User: The target is 4a-hydroxytetrahydrobiopterin dehydratase from Parachlamydia acanthamoebae: MDSQKGIKDLAQNDLSERAVVFQPLSKDQINHLILELGPNWSIDTTFTHIEKQLSFSNYMEGVDLVNWLARQAEEHNHHPDIYLGYKKMTLLLTTHNISALSLADFILAAKIEKYLSEHFN

The starting binder is a nanobody, numbered sequentially along its chain: QVQLQESGGGLVQAGGSLRLSCAASGSTSSIQITGWYRQAPGKLRELVAAILNDGYISYADSVKGRFTISRDNAKNTVYLQMNSLKAEDTAVYYCNAYAEGSTKTQNYWGQGTQVTVSS

Where do they meet?

Advisor: The site spans a target helix carrying D28, N31, H32, I34, L35 and E36, a loop running through P39 and W41 to F47, and a nearby strand with E51. The binder's CDR1 and CDR2 face the helix, CDR3 follows the loop, and framework residues touch both. Every structure and outcome here is a prediction, with no binding measurements behind it. Each mutant is compared with the parent, the best design up to that point.

User: Do D54->N in CDR2 and N96->D in CDR3 together improve or spoil binding?

Advisor: They are predicted to spoil it badly. Binder D54 hydrogen-bonds to target H32, despite lying near the like-charged target D28, while binder N96 only grazes target P39. The mutant cannot be placed reliably on the target, and neither edit can be blamed alone.

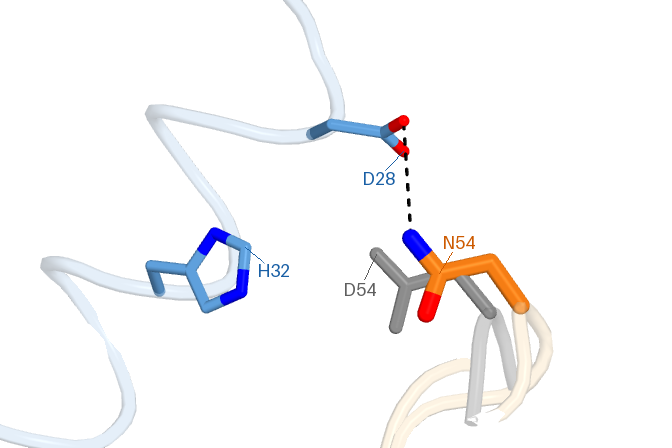
D54->N near target D28 and H32, with the old side chain gray, the new one orange and target residues blue. Here and below, any dashes link polar atoms that lie close in one sampled model; the text goes by what most predictions agree on, which may be fewer bonds.

User: Is K104->G in CDR3 expected to keep, gain or lose binding?

Advisor: It is expected to keep it. The lysine rests on target S42 and forms a salt bridge with target E51. Glycine gives up both, and binder T103 loses its backbone hydrogen bond to target T45. The salt bridge seems dispensable, perhaps because water competes for those charges. The parent stays.

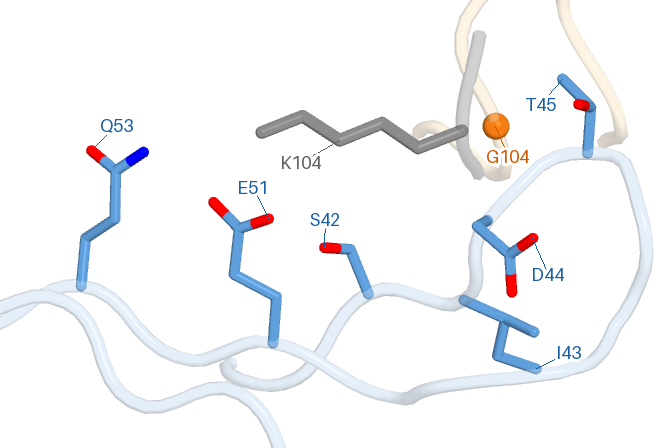
K104->G with target S42, T45 and E51.

User: Would L52->Q in CDR2 mature affinity?

Advisor: No, predicted affinity erodes sharply. The leucine lies against target N31 and H32, and with glutamine no dependable binding mode emerges. This spot on the helix may need a nonpolar side chain, since a covered amide must find partners to replace the water it sheds.

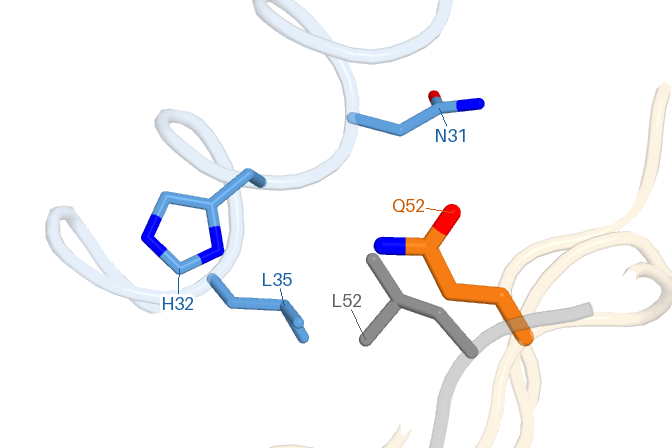
L52->Q with target N31, H32 and L35.

User: Does S102->Q in CDR3 help or hurt?

Advisor: Neither, by prediction. Serine and glutamine both just brush target T45, so the extra length finds no new partner. The edit is not kept.

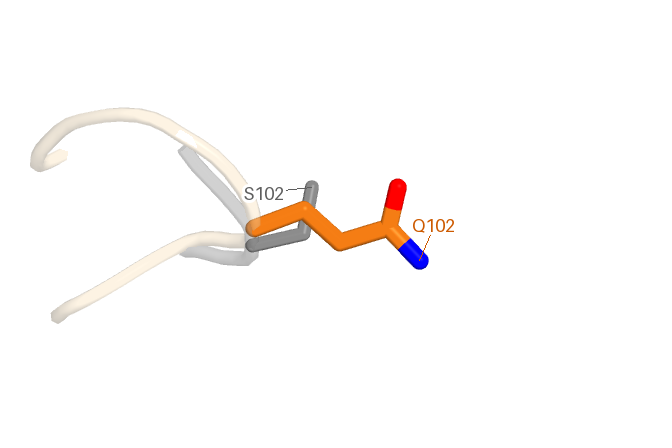
S102->Q, with no target residue close enough to draw.

User: Should I57->T in CDR2 keep, gain or lose binding?

Advisor: It is predicted to gain binding, and it becomes the parent. Neither side chain touches the target consistently. Elsewhere, binder Y98 picks up packing against target P39 while binder W109 loses it. That exchange does not clearly explain the gain.

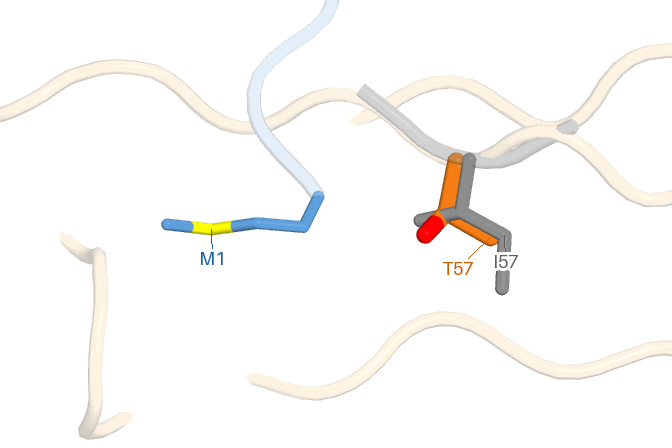
I57->T with target M1.

User: Is D54->P an affinity-maturing edit?

Advisor: No, modelled affinity falls steeply, and the complex no longer has a trustworthy arrangement. Proline cannot make the aspartate's hydrogen bond to target H32, and its ring may distort CDR2. Both mutants that replace D54 fare badly, which suggests this bond matters more than the repulsion from target D28.

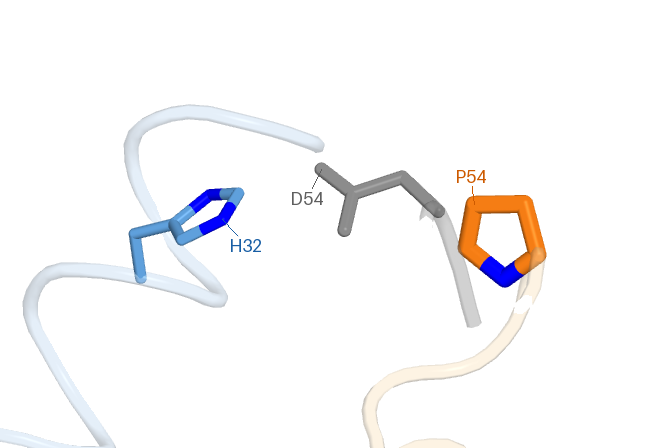
D54->P with target H32.

User: Does Y98->E in CDR3 improve or spoil binding?

Advisor: It is predicted to spoil it. The tyrosine nestles against target I34, P39 and I43 and hydrogen-bonds to the backbone of target W41. Glutamate makes only glancing contact, and binder Q32 loses a hydrogen bond to target N31. The binder's framework residues L47 and W109 gain some packing, but a carboxylate seems a poor substitute for a ring on this largely nonpolar patch.

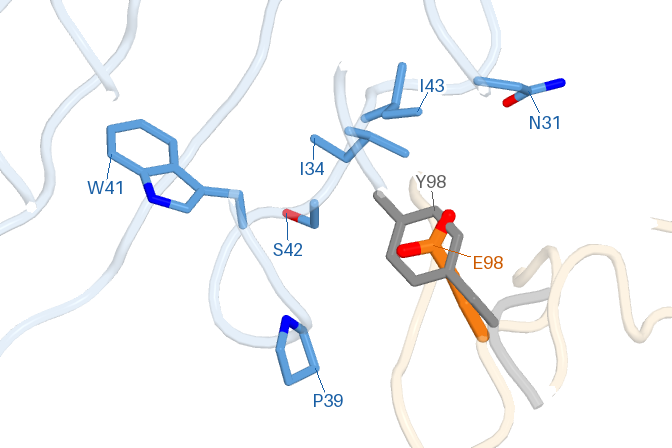
Y98->E with target I34, P39, W41 and I43.

User: What is expected of E100->A in CDR3: keep, gain or lose?

Advisor: A gain in predicted binding, so it is carried forward. The glutamate forms a salt bridge with target K27, whereas alanine has no lasting contact, and binder T105 also loses packing against target I43. The contacts do not account for the improvement, though the charge may cost more to desolvate than the bridge repays.

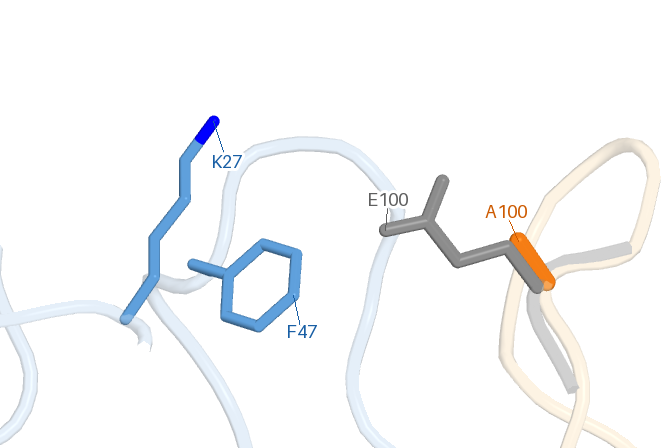
E100->A with target K27 and F47.

User: Would Y98->K mature affinity?

Advisor: No, computed affinity erodes. Lysine still leans on target I34 and hydrogen-bonds to the backbone of target P39 and W41, but the packing against P39 and I43 goes, as does binder Q32's bond to target N31. With either charge doing worse here, the broad aromatic surface looks more valuable than an added hydrogen bond.

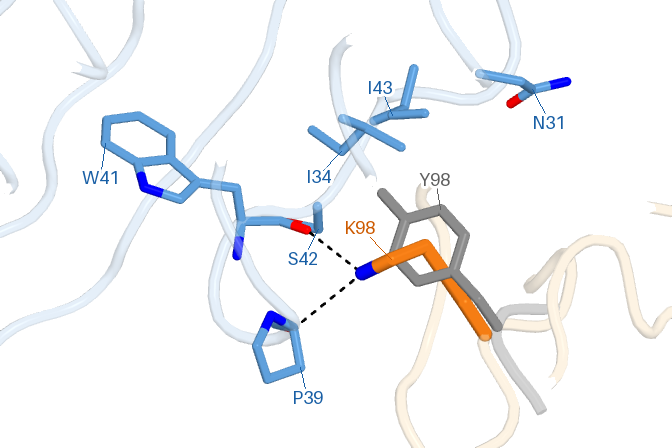
Y98->K with target I34, P39, W41 and I43.

User: Does S102->H tend to improve or spoil binding?

Advisor: It is predicted to do neither, so the parent stands. Histidine, like serine and glutamine, only skims target T45. This position appears too peripheral for its side chain to matter much.

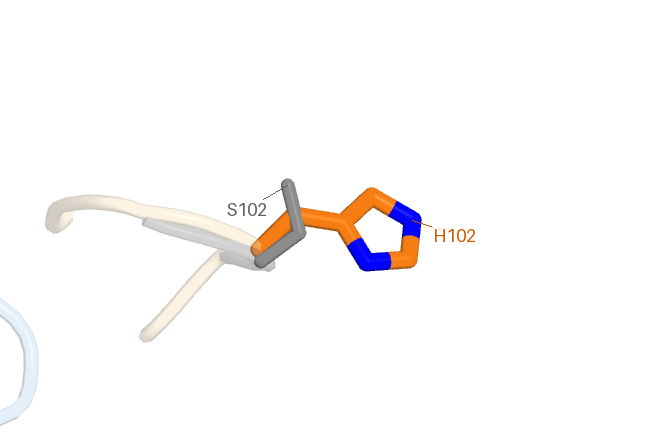
S102->H, with no target residue near enough to appear.

User: Is A50->R in CDR2 likely to keep, gain or lose binding?

Advisor: It is predicted to lose a great deal. The alanine's methyl group sits against target L35, and with arginine the nanobody finds no convincing position. There is probably no room for a long, charged side chain against that leucine.

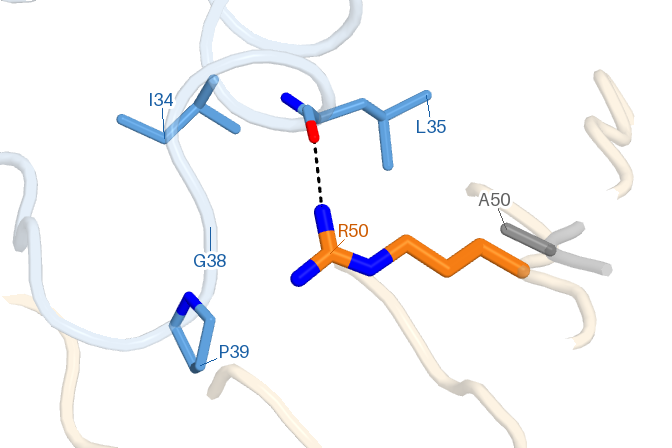
A50->R with target I34, L35 and P39.

User: Would Y98->H with T105->S, both in CDR3, count as affinity maturation?

Advisor: No, predicted affinity drops a long way. Histidine retains packing against target I34 but loses P39, I43 and the hydrogen bond to W41, and binder Q32 again lets go of target N31. Serine preserves the threonine's hydrogen bonds to the backbone of target I43. The lost contacts point toward position 98, although the pair does not separate the two effects.

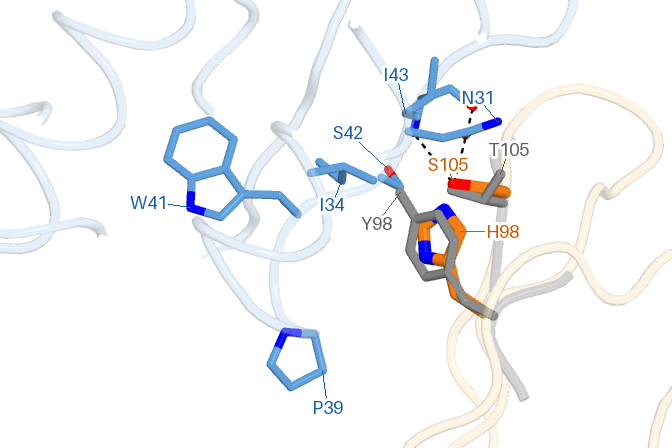
Y98->H, made together with T105->S, with target I34, P39, W41 and I43.

User: Does L52->V improve or spoil binding?

Advisor: It is predicted to improve it, and it becomes the parent. Valine stays against target H32 but leaves N31, while binder D54 gains packing against target D28. A shorter side chain that remains nonpolar, unlike glutamine, may let CDR2 settle more comfortably on the helix.

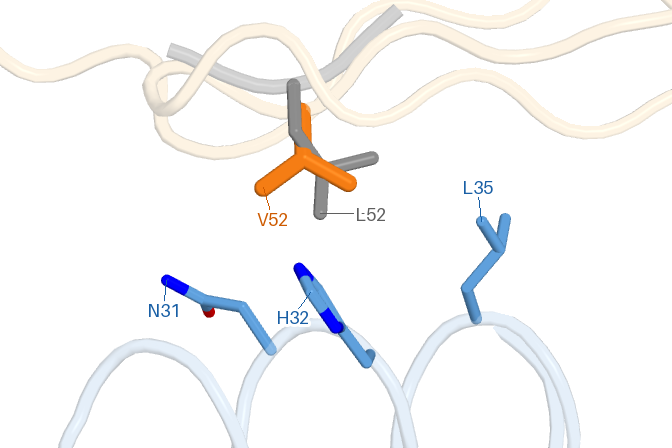
L52->V with target N31, H32 and L35.

User: Should Q32->S in CDR1 keep, gain or lose binding?

Advisor: It is expected to lose binding. Serine seems too short to make the glutamine's hydrogen bond to target N31. Binder Y56 also comes off target L35, and binder Y98 loses target I43 and trades its backbone bond to target W41 for one to G38. Since edits at 98 likewise disturb Q32, the two binder residues may support each other.

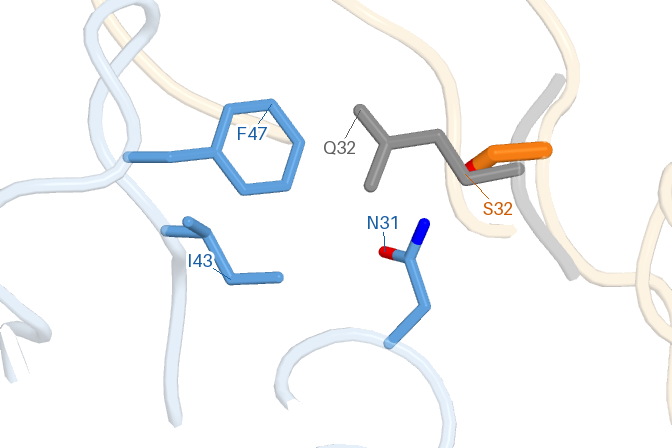
Q32->S with target N31, I43 and F47.

User: Do Y59->F in CDR2 and T105->Y in CDR3 together mature affinity?

Advisor: No, modelled affinity is much weaker. Position 59 loses only a faint touch on target M1. Tyrosine 105 spreads over target I43, T45 and F47 and keeps the main-chain pairing with I43, but lacks the threonine's second hydrogen bond. Binder T103 loses its bond to target T45, and binder Y98 loses target P39 and W41. The bulky ring may push CDR3 out of place, but neither edit is tested alone.

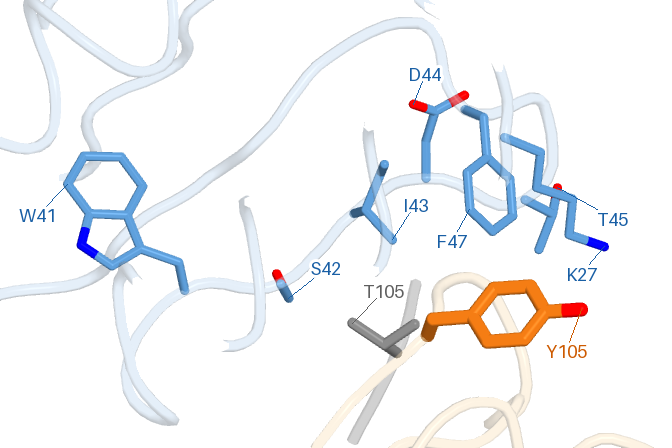
T105->Y, made together with Y59->F, with target W41, I43, T45 and F47.

User: Do I33->H in CDR1 and Y59->K in CDR2 together help or hurt?

Advisor: They are predicted to help, and both are kept. Histidine holds the isoleucine's contact with target L35 but drops N31, and lysine 59 makes no regular contact. Binder Y56 and S58 gain hydrogen bonds to target E36, and binder D54 shifts its packing from target D28 to H32, while binder Y98 loses packing against target P39 and I43. A better grip on the helix may outweigh that loss, though the credit cannot be divided between the edits.

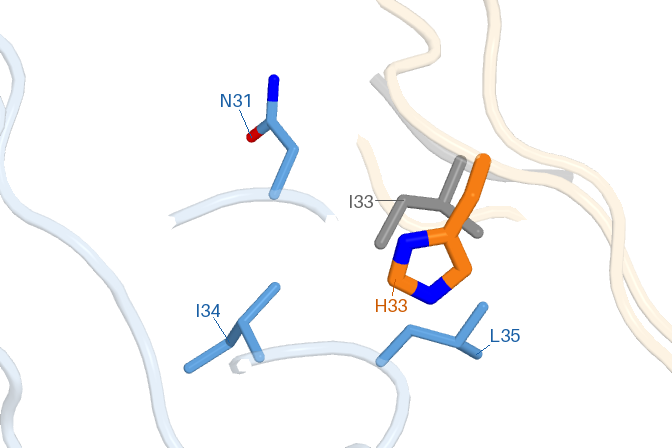
I33->H, made together with Y59->K, with target N31, I34 and L35.

User: Which design is best overall?

Advisor: The one carrying I33->H, L52->V, I57->T, Y59->K and E100->A. It has a confidently modelled interface and is predicted to bind far better than the start.

Its sequence is: QVQLQESGGGLVQAGGSLRLSCAASGSTSSIQHTGWYRQAPGKLRELVAAIVNDGYTSKADSVKGRFTISRDNAKNTVYLQMNSLKAEDTAVYYCNAYAAGSTKTQNYWGQGTQVTVSS

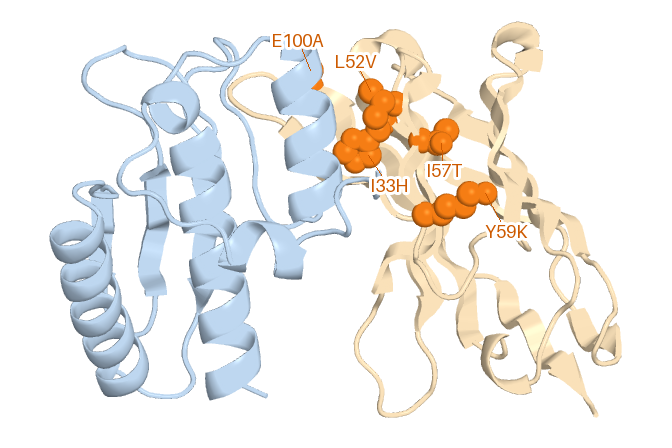
The whole final complex, with the target pale blue, the binder pale orange and side chains that differ from the start as orange spheres.

User: What does this target want from a binder?

Advisor: On the helix, the predictions favor small nonpolar side chains: binder A50 against target L35 and V52 against target H32. Around them, binder H33 also covers L35, and hydrogen bonds run from binder Q32 to target N31, from binder D54 to target H32, and from binder Y56 and S58 to target E36.

Along the loop, they favor tyrosine at binder 98, resting on target I34 and bonding to the backbone of W41. Binder T103 and T105 pair with the backbone of target T45 and I43, while binder Y37, N107 and W109 gather around target P39. Salt bridges appear to matter less: binder 104 can do without one, and 100 does better as alanine. Position 102 tolerates each side chain tried.

The predictions argue against a large charged residue at binder 50, glutamine at 52, proline at 54, either charge at 98 and a shortened side chain at 32. Bulk at 105 is also suspect, though that evidence comes only from a double edit.